Researcher: We start from a nanobody against a Roadblock/LAMTOR2 domain-containing protein from Chondromyces, possibly just one domain of it.

Target: MLERRTRRSSLPREAVSLLLEAAATRSGAQATALADHHGLLVGGAGHACDLEQLAALGTHRARLGPDPAPSDELLEAFTCGEDLYASPLGLGRDVYYLISLGARVRRHRDIEAGLLRILASS

Starting nanobody: QVQLVESGGGLVQAGGSLRLSCAASGFISESSITHWYRQAPGKEREWVAAIHRRTGSTHYADSVKGRFTISRDNAKNTVYLQMNSLKPEDTAVYYCNVSWFGYGARLEQYWGQGTQVTVSS

Modelled complex:
């Protein structure tokens, strides 16, 4: 009987970011981001210099396209010397990219289920 | 489209100071990072320092920490490298580079022509 209109006021970006914050904390990652197939930030969390650039950098790394990989010096400058982890993540019919600094975010299955629920309602 | 011009290099005695400038023309993303690199004769190019345009976050190579300070003036599209307590091993051509990831996660980067710094003992 509780009015559900207040729950629907939550933005999908906020929900994604809260889920990723918990995942980053459990994995010991300094920061994490979810990017769409264009490399645009969908949601992210953590102590990073620029989550939008982290999303694009991680997408660039994981999406083996025609563009050359950035040099090691450039990667270090963007990541502040932390290890970069990036992998594609299929959510339904769409491809996203899950990116993190300092540690890989584990347990993709649980994250996939949560992200599917959030993004399918949009 | 983007052009970078370094200036402020010169000859200085050990222990002295110089301030380098990197002036940019053209469009630069608010999320860009400006880097300083240097290259001494016969050596590989070495990263020195970086500053994020929007946040002002700074990063330094261990060899220059405490002696060099990177800063920016976004209104002038200029990044500075204040170099104090200079040593002969700081002698190099100093280059600036500005980089960001643009649309489609494509890496954009641009280089200046460099400015010579010579530190005499």

How does it sit?

Modeller: The structures, like every change in binding, are computed rather than measured. Numbering runs sequentially along each chain, not by an antibody scheme. In CDR3, F101 lies against the target's helical A56, L57, H60 and F78, with A105 nearby on A56, T59 and H60. The binder's I33 meets target F78, its H35 and L107 meet L74, and its framework Y37 meets E73. The binder's S31, H52 and R54 make polar contacts with the target's loop residue D50.

Researcher: What does the first trial, S57Y in CDR2, do?

Modeller: Predicted affinity rises. Serine has no stable contact, whereas tyrosine reaches target C80, probably covering surface that serine cannot. The binder's H59 also picks up target E76, while its H52 loses a hydrogen bond to D50. This becomes the incumbent, the best design so far, on which the next edit is made.

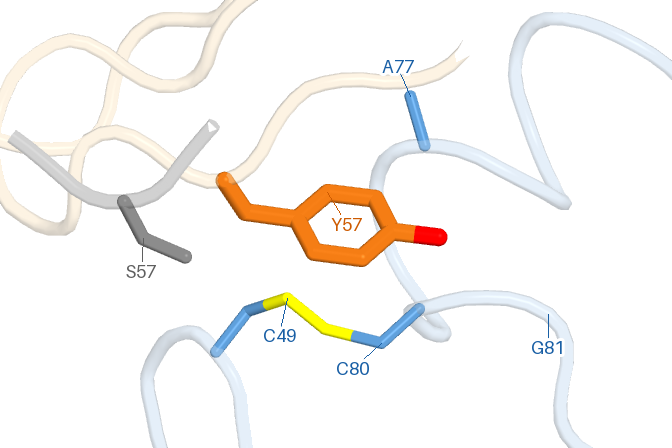
S57Y near target C49, A77, C80 and G81, with the old side chain gray, the new one orange and target residues blue. The close-ups each come from a single predicted structure, whose polar contacts are dashed; only those that persist from model to model count as bonds in the text.

Researcher: And L107S in CDR3?

Modeller: It ranks far worse and is dropped. Leucine rests on the target's nonpolar P70, L74 and F78, a patch poorly suited to a small polar serine. The variant has no reliable pose, so that explanation is an inference from the old contacts.

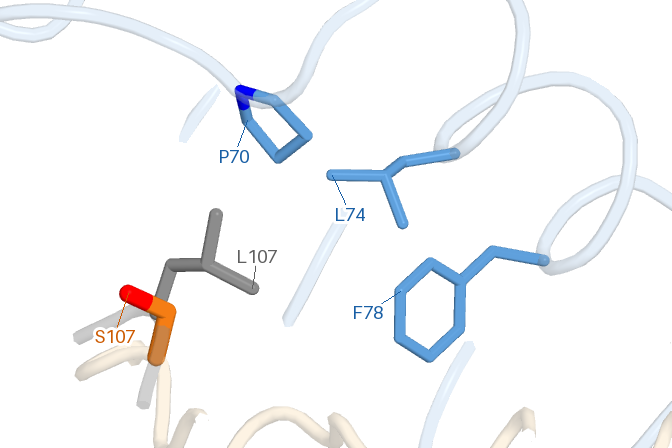
L107S with target P70, L74 and F78.

Researcher: How about N97T, S99K and A105G together, all in CDR3?

Modeller: Predicted binding is much weaker, and the incumbent stays. Beforehand, N97 has no lasting contact, S99 grazes target L74 and F78, and A105 fits against A56, T59 and H60. Afterwards the binder cannot be placed with confidence. A charge beside nonpolar residues or the loss of alanine's methyl could hurt, but no single edit can be blamed.

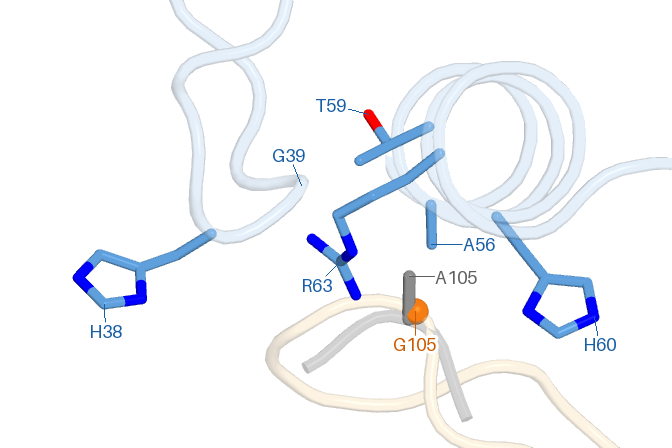
A105G with target H38, A56, T59, H60 and R63.

Researcher: What about S99A alone?

Modeller: Predicted binding is essentially unchanged. Alanine settles against target L74, which serine only brushes. The serine hydroxyl seems dispensable, but removing it brings no clear benefit, so S99 stays.

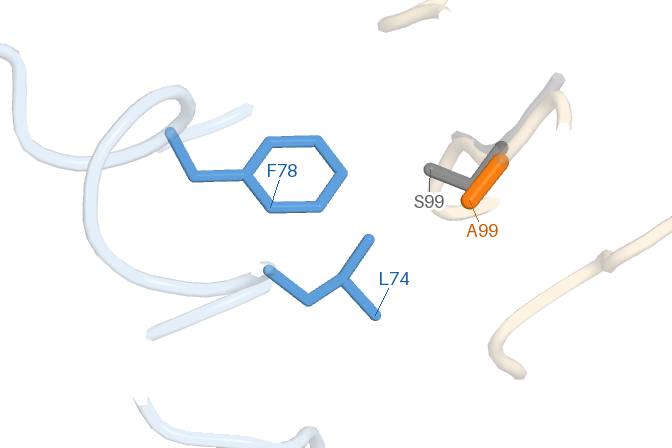
S99A beside target L74 and F78.

Researcher: Does I33V in CDR1 matter?

Modeller: It outperforms the incumbent in silico and is carried forward. Both side chains lie against target A77 and F78, so the contacts don't explain the gain. Valine, one carbon smaller, may simply fit more comfortably.

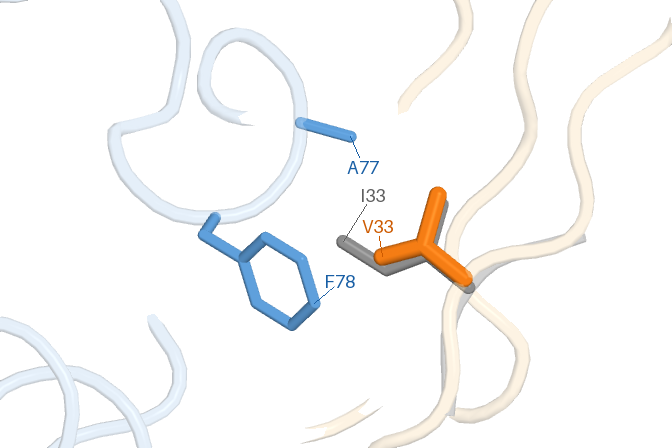
I33V against target A77 and F78.

Researcher: Next comes H35Y, also in CDR1.

Modeller: It ranks about the same. Tyrosine keeps histidine's contact with target L74 and adds a hydrogen bond to that residue's backbone. Such a bond may only replace one to water. H35 is retained.

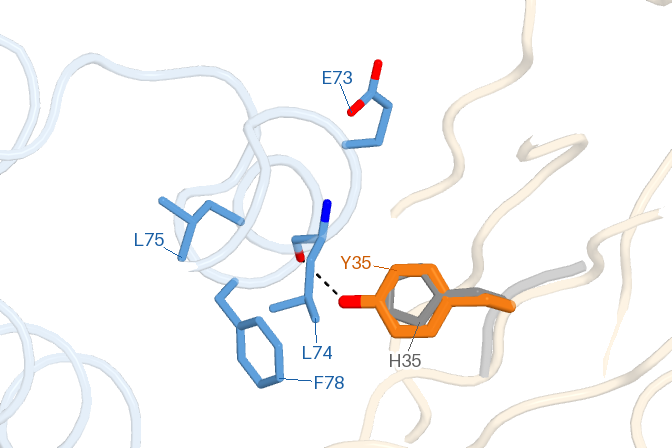
H35Y with target E73, L74, L75 and F78.

Researcher: What does L107S do now that the binder carries V33?

Modeller: Predicted affinity falls, and leucine stays. This time there is a pose to read: serine gives up target P70 and L74 and just skims H60. The binder's W47 also loses target E73, and its Y57 loses both packing and a hydrogen bond to E76. Leucine may help seat the wider interface.

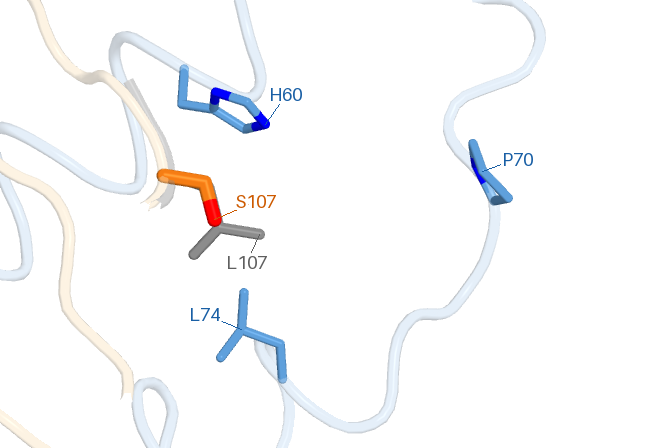
L107S near target H60, P70 and L74.

Researcher: And F101H in CDR3?

Modeller: Predicted binding is sharply reduced, so the edit is discarded. Phenylalanine nestles among target A56, L57, H60 and F78, its backbone hydrogen-bonding to Q53. Histidine yields no trustworthy pose. Its smaller, more polar ring is probably a poor match for this largely nonpolar site.

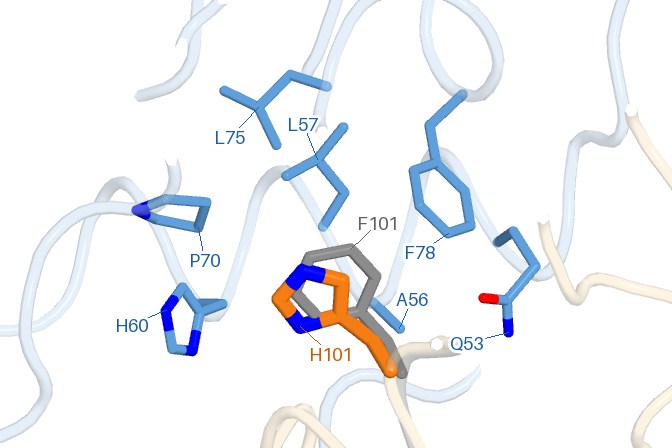
F101H, laid onto the earlier design's pose, among target Q53, A56, L57, H60 and F78.

Researcher: What happens with Y57F in CDR2?

Modeller: It underperforms in silico. Phenylalanine still covers target E76, A77 and C80, but lacks tyrosine's hydrogen bonds to E76 and the backbone of G81. The binder's H52 regains its bond to D50, which evidently doesn't compensate. Since only the hydroxyl is removed, that group appears to contribute, and tyrosine stays.

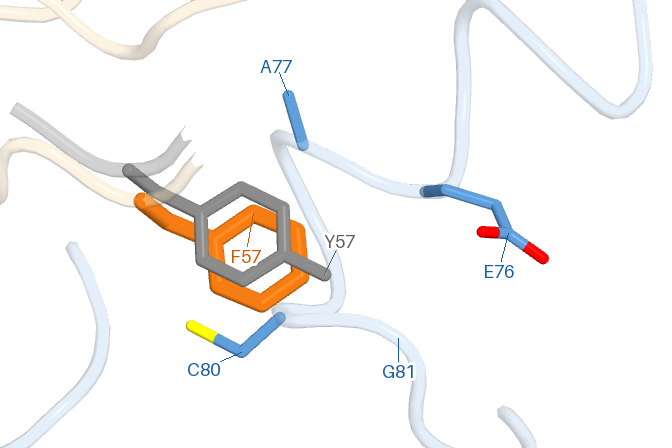
Y57F with target E76, A77, C80 and G81.

Researcher: How does S31G in CDR1 fare?

Modeller: Predicted affinity rises substantially, making this the incumbent. Serine hydrogen-bonds to target D50 and presses against Q53, while glycine only grazes those residues and F78. Thinner contacts don't account for the gain. Glycine may relieve crowding or permit a backbone shape that suits the site.

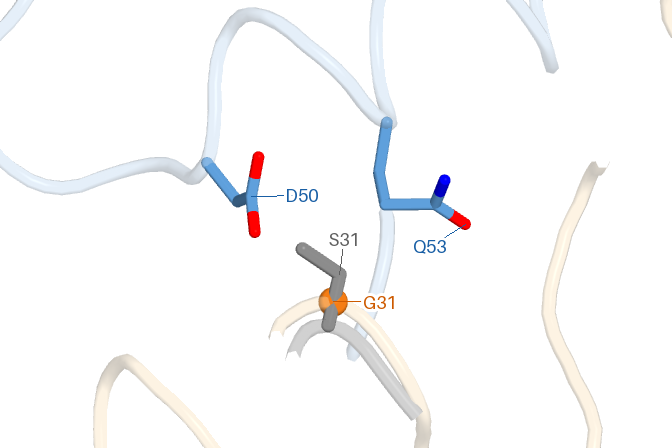
S31G beside target D50 and Q53.

Researcher: And Y103R in CDR3?

Modeller: The ranking barely moves. Tyrosine lies on the target's loop residues H38 and L40 and hydrogen-bonds to H38, while arginine finds no stable partner. The binder's G104 and A105 lose their backbone bonds to H38 too. Those contacts seem to count for little here, though Y103 remains.

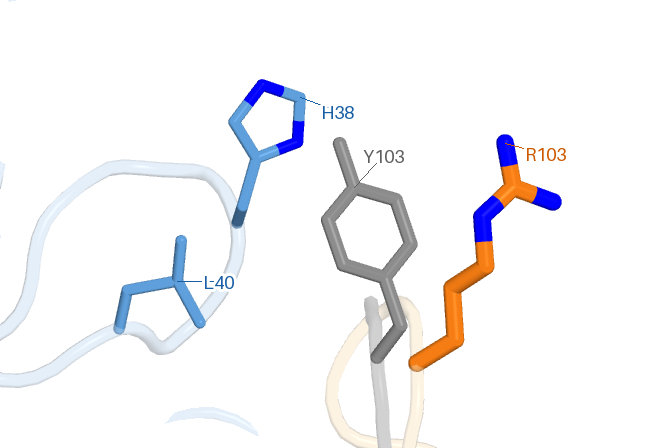
Y103R near target H38 and L40.

Researcher: What does G31R do?

Modeller: Predicted binding is weaker, so glycine stays. Where glycine makes only glancing contact, arginine lies along target D50, E52 and Q53 and forms salt bridges with both acids. Exposed salt bridges often gain little over contact with water. Since serine also trails glycine, this position may favor compactness or backbone freedom over charge pairing.

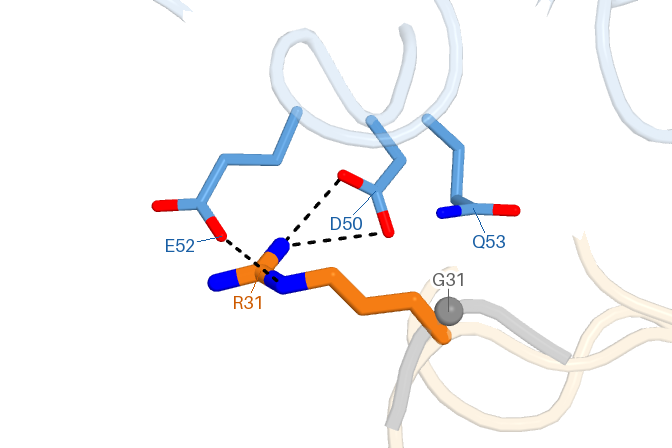
G31R with target D50, E52 and Q53.

Researcher: Now Y57M and H59N in CDR2, with A105I in CDR3?

Modeller: The combination ranks far worse and is set aside. Methionine keeps only target C80, losing tyrosine's hold on E76 and A77. Asparagine swaps histidine's packing on E76 for a hydrogen bond. Isoleucine still touches target A56, T59 and H60, but alanine's backbone bonds to H38 and H60 are gone. The binder's Y103 also loses H38, and its H52 loses A77. Both the missing tyrosine and extra bulk at 105 are plausible causes, but this trial cannot separate them.

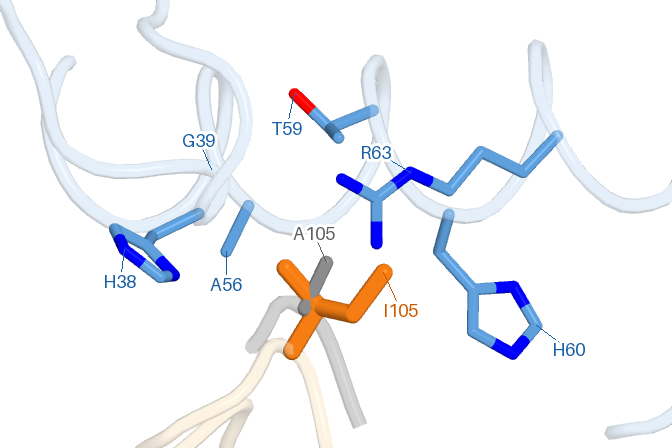
A105I with target H38, A56, T59, H60 and R63.

Researcher: What about H35L in CDR1, with G102S and G104N in CDR3?

Modeller: Predicted binding is improved, and all three enter the incumbent. Leucine touches target E73 as well as the L74 that histidine meets. Serine at 102 has no stable contact, where glycine brushes A56. Asparagine keeps glycine's backbone bonds to target H38 and R63 and adds a side-chain bond to H38. Elsewhere, the binder's V33 gains L74 and its Y37 packs and hydrogen-bonds with E73, while H52 loses A77 and F101 loses L75. A closer fit around target E73 and L74 could explain it, but the gain belongs to the set.

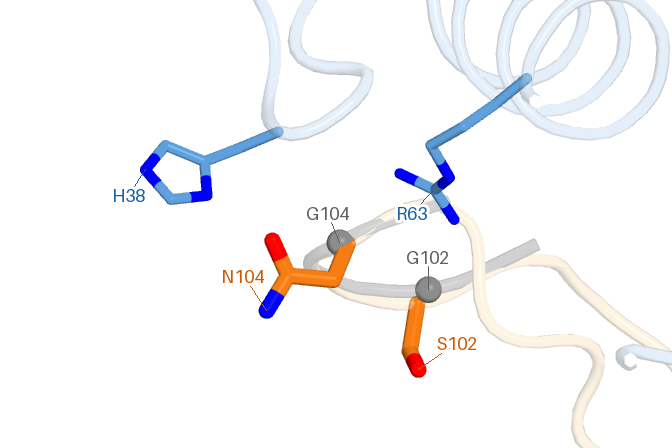
G104N and G102S near target H38 and R63.

Researcher: How does F101Y compare?

Modeller: Predicted affinity holds about level, and phenylalanine stays. Tyrosine makes the same contacts with target A56, L57, H60 and F78, and the same backbone bond to Q53. Given the histidine result, the site seems to favor a six-membered aromatic ring, with or without a hydroxyl.

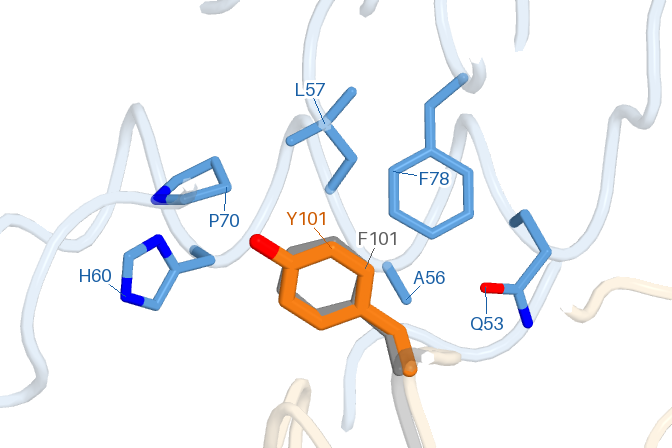
F101Y among target Q53, A56, L57, H60 and F78.

Researcher: And H59S in CDR2?

Modeller: It performs about the same in silico. Histidine rests on target E73, E76 and A77 and hydrogen-bonds to the E73 backbone, whereas serine scarcely reaches E76. The histidine is kept, but its contacts apparently add little.

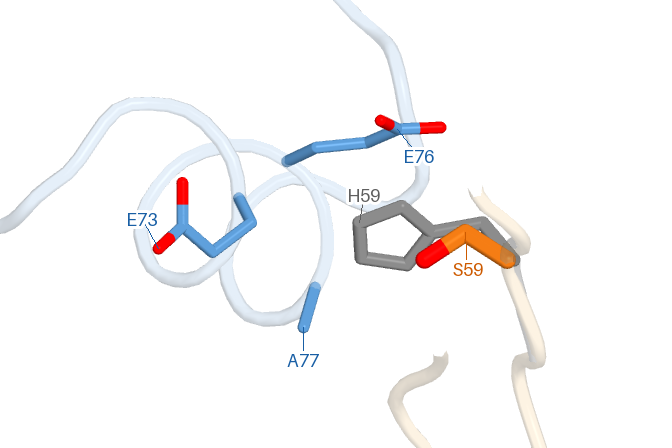
H59S beside target E73, E76 and A77.

Researcher: What if N104G restores the original glycine?

Modeller: Predicted binding is effectively unchanged. The side-chain bond to target H38 disappears, while the backbone bonds to H38 and R63 persist. N104 stays, though this suggests the earlier gain owes more to H35L, G102S or both.

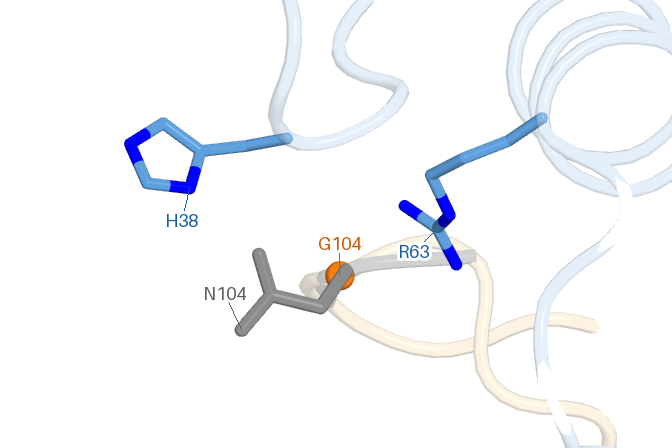
N104G with target H38 and R63.

Researcher: And R54G in CDR2?

Modeller: It ranks about level with the incumbent, which is retained. Arginine's packing and salt bridge with target D50 vanish, and glycine has no stable contact. The binder's H52 gains a hydrogen bond to D50, so either that compensates or the salt bridge is worth little.

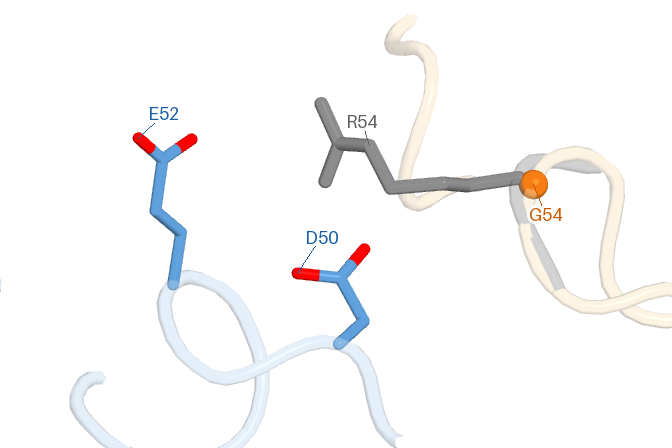
R54G near target D50 and E52.

Researcher: Which design is best overall?

Modeller: The one carrying S31G, I33V, H35L, S57Y, G102S and G104N. It ranks far better than the start, and its interface is predicted with confidence.

Final nanobody: QVQLVESGGGLVQAGGSLRLSCAASGFISEGSVTLWYRQAPGKEREWVAAIHRRTGYTHYADSVKGRFTISRDNAKNTVYLQMNSLKPEDTAVYYCNVSWFSYNARLEQYWGQGTQVTVSS

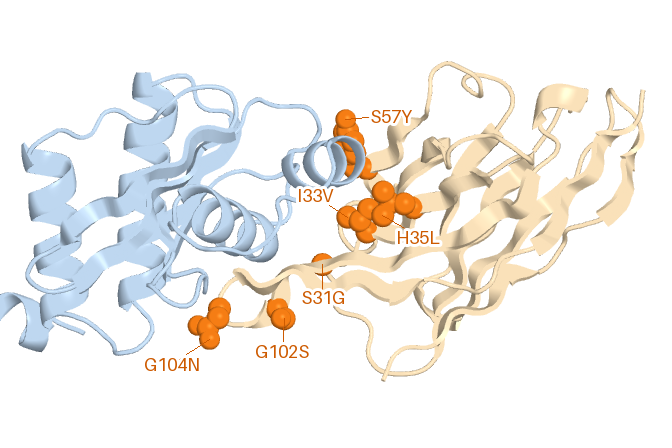
The whole final complex, with the target pale blue, the binder pale orange and side chains that differ from the start as orange spheres.

Researcher: So what does this target want from a binder?

Modeller: The predictions favor nonpolar cover for its helical face. That means phenylalanine or tyrosine at binder position 101, against target A56, L57, H60 and F78, and leucine at 107, against P70 and L74. At binder position 33, valine is preferred to isoleucine beside target A77 and F78. At 57 they favor tyrosine, whose ring covers target E76, A77 and C80 while its hydroxyl bonds to E76. At 31, facing target D50 and Q53, glycine does best of the residues tried.

Leucine at binder position 35 and serine at 102 are supported only as part of a combination, and alanine at 105 is a cautious choice because it is never changed alone. Binder positions 54, 59, 99, 103 and 104 each tolerate a substitution with little effect.

The predictions argue against histidine at 101, serine at 107, removing the hydroxyl at 57 and putting arginine at 31. An extra hydrogen bond or salt bridge is not enough by itself to raise predicted affinity here.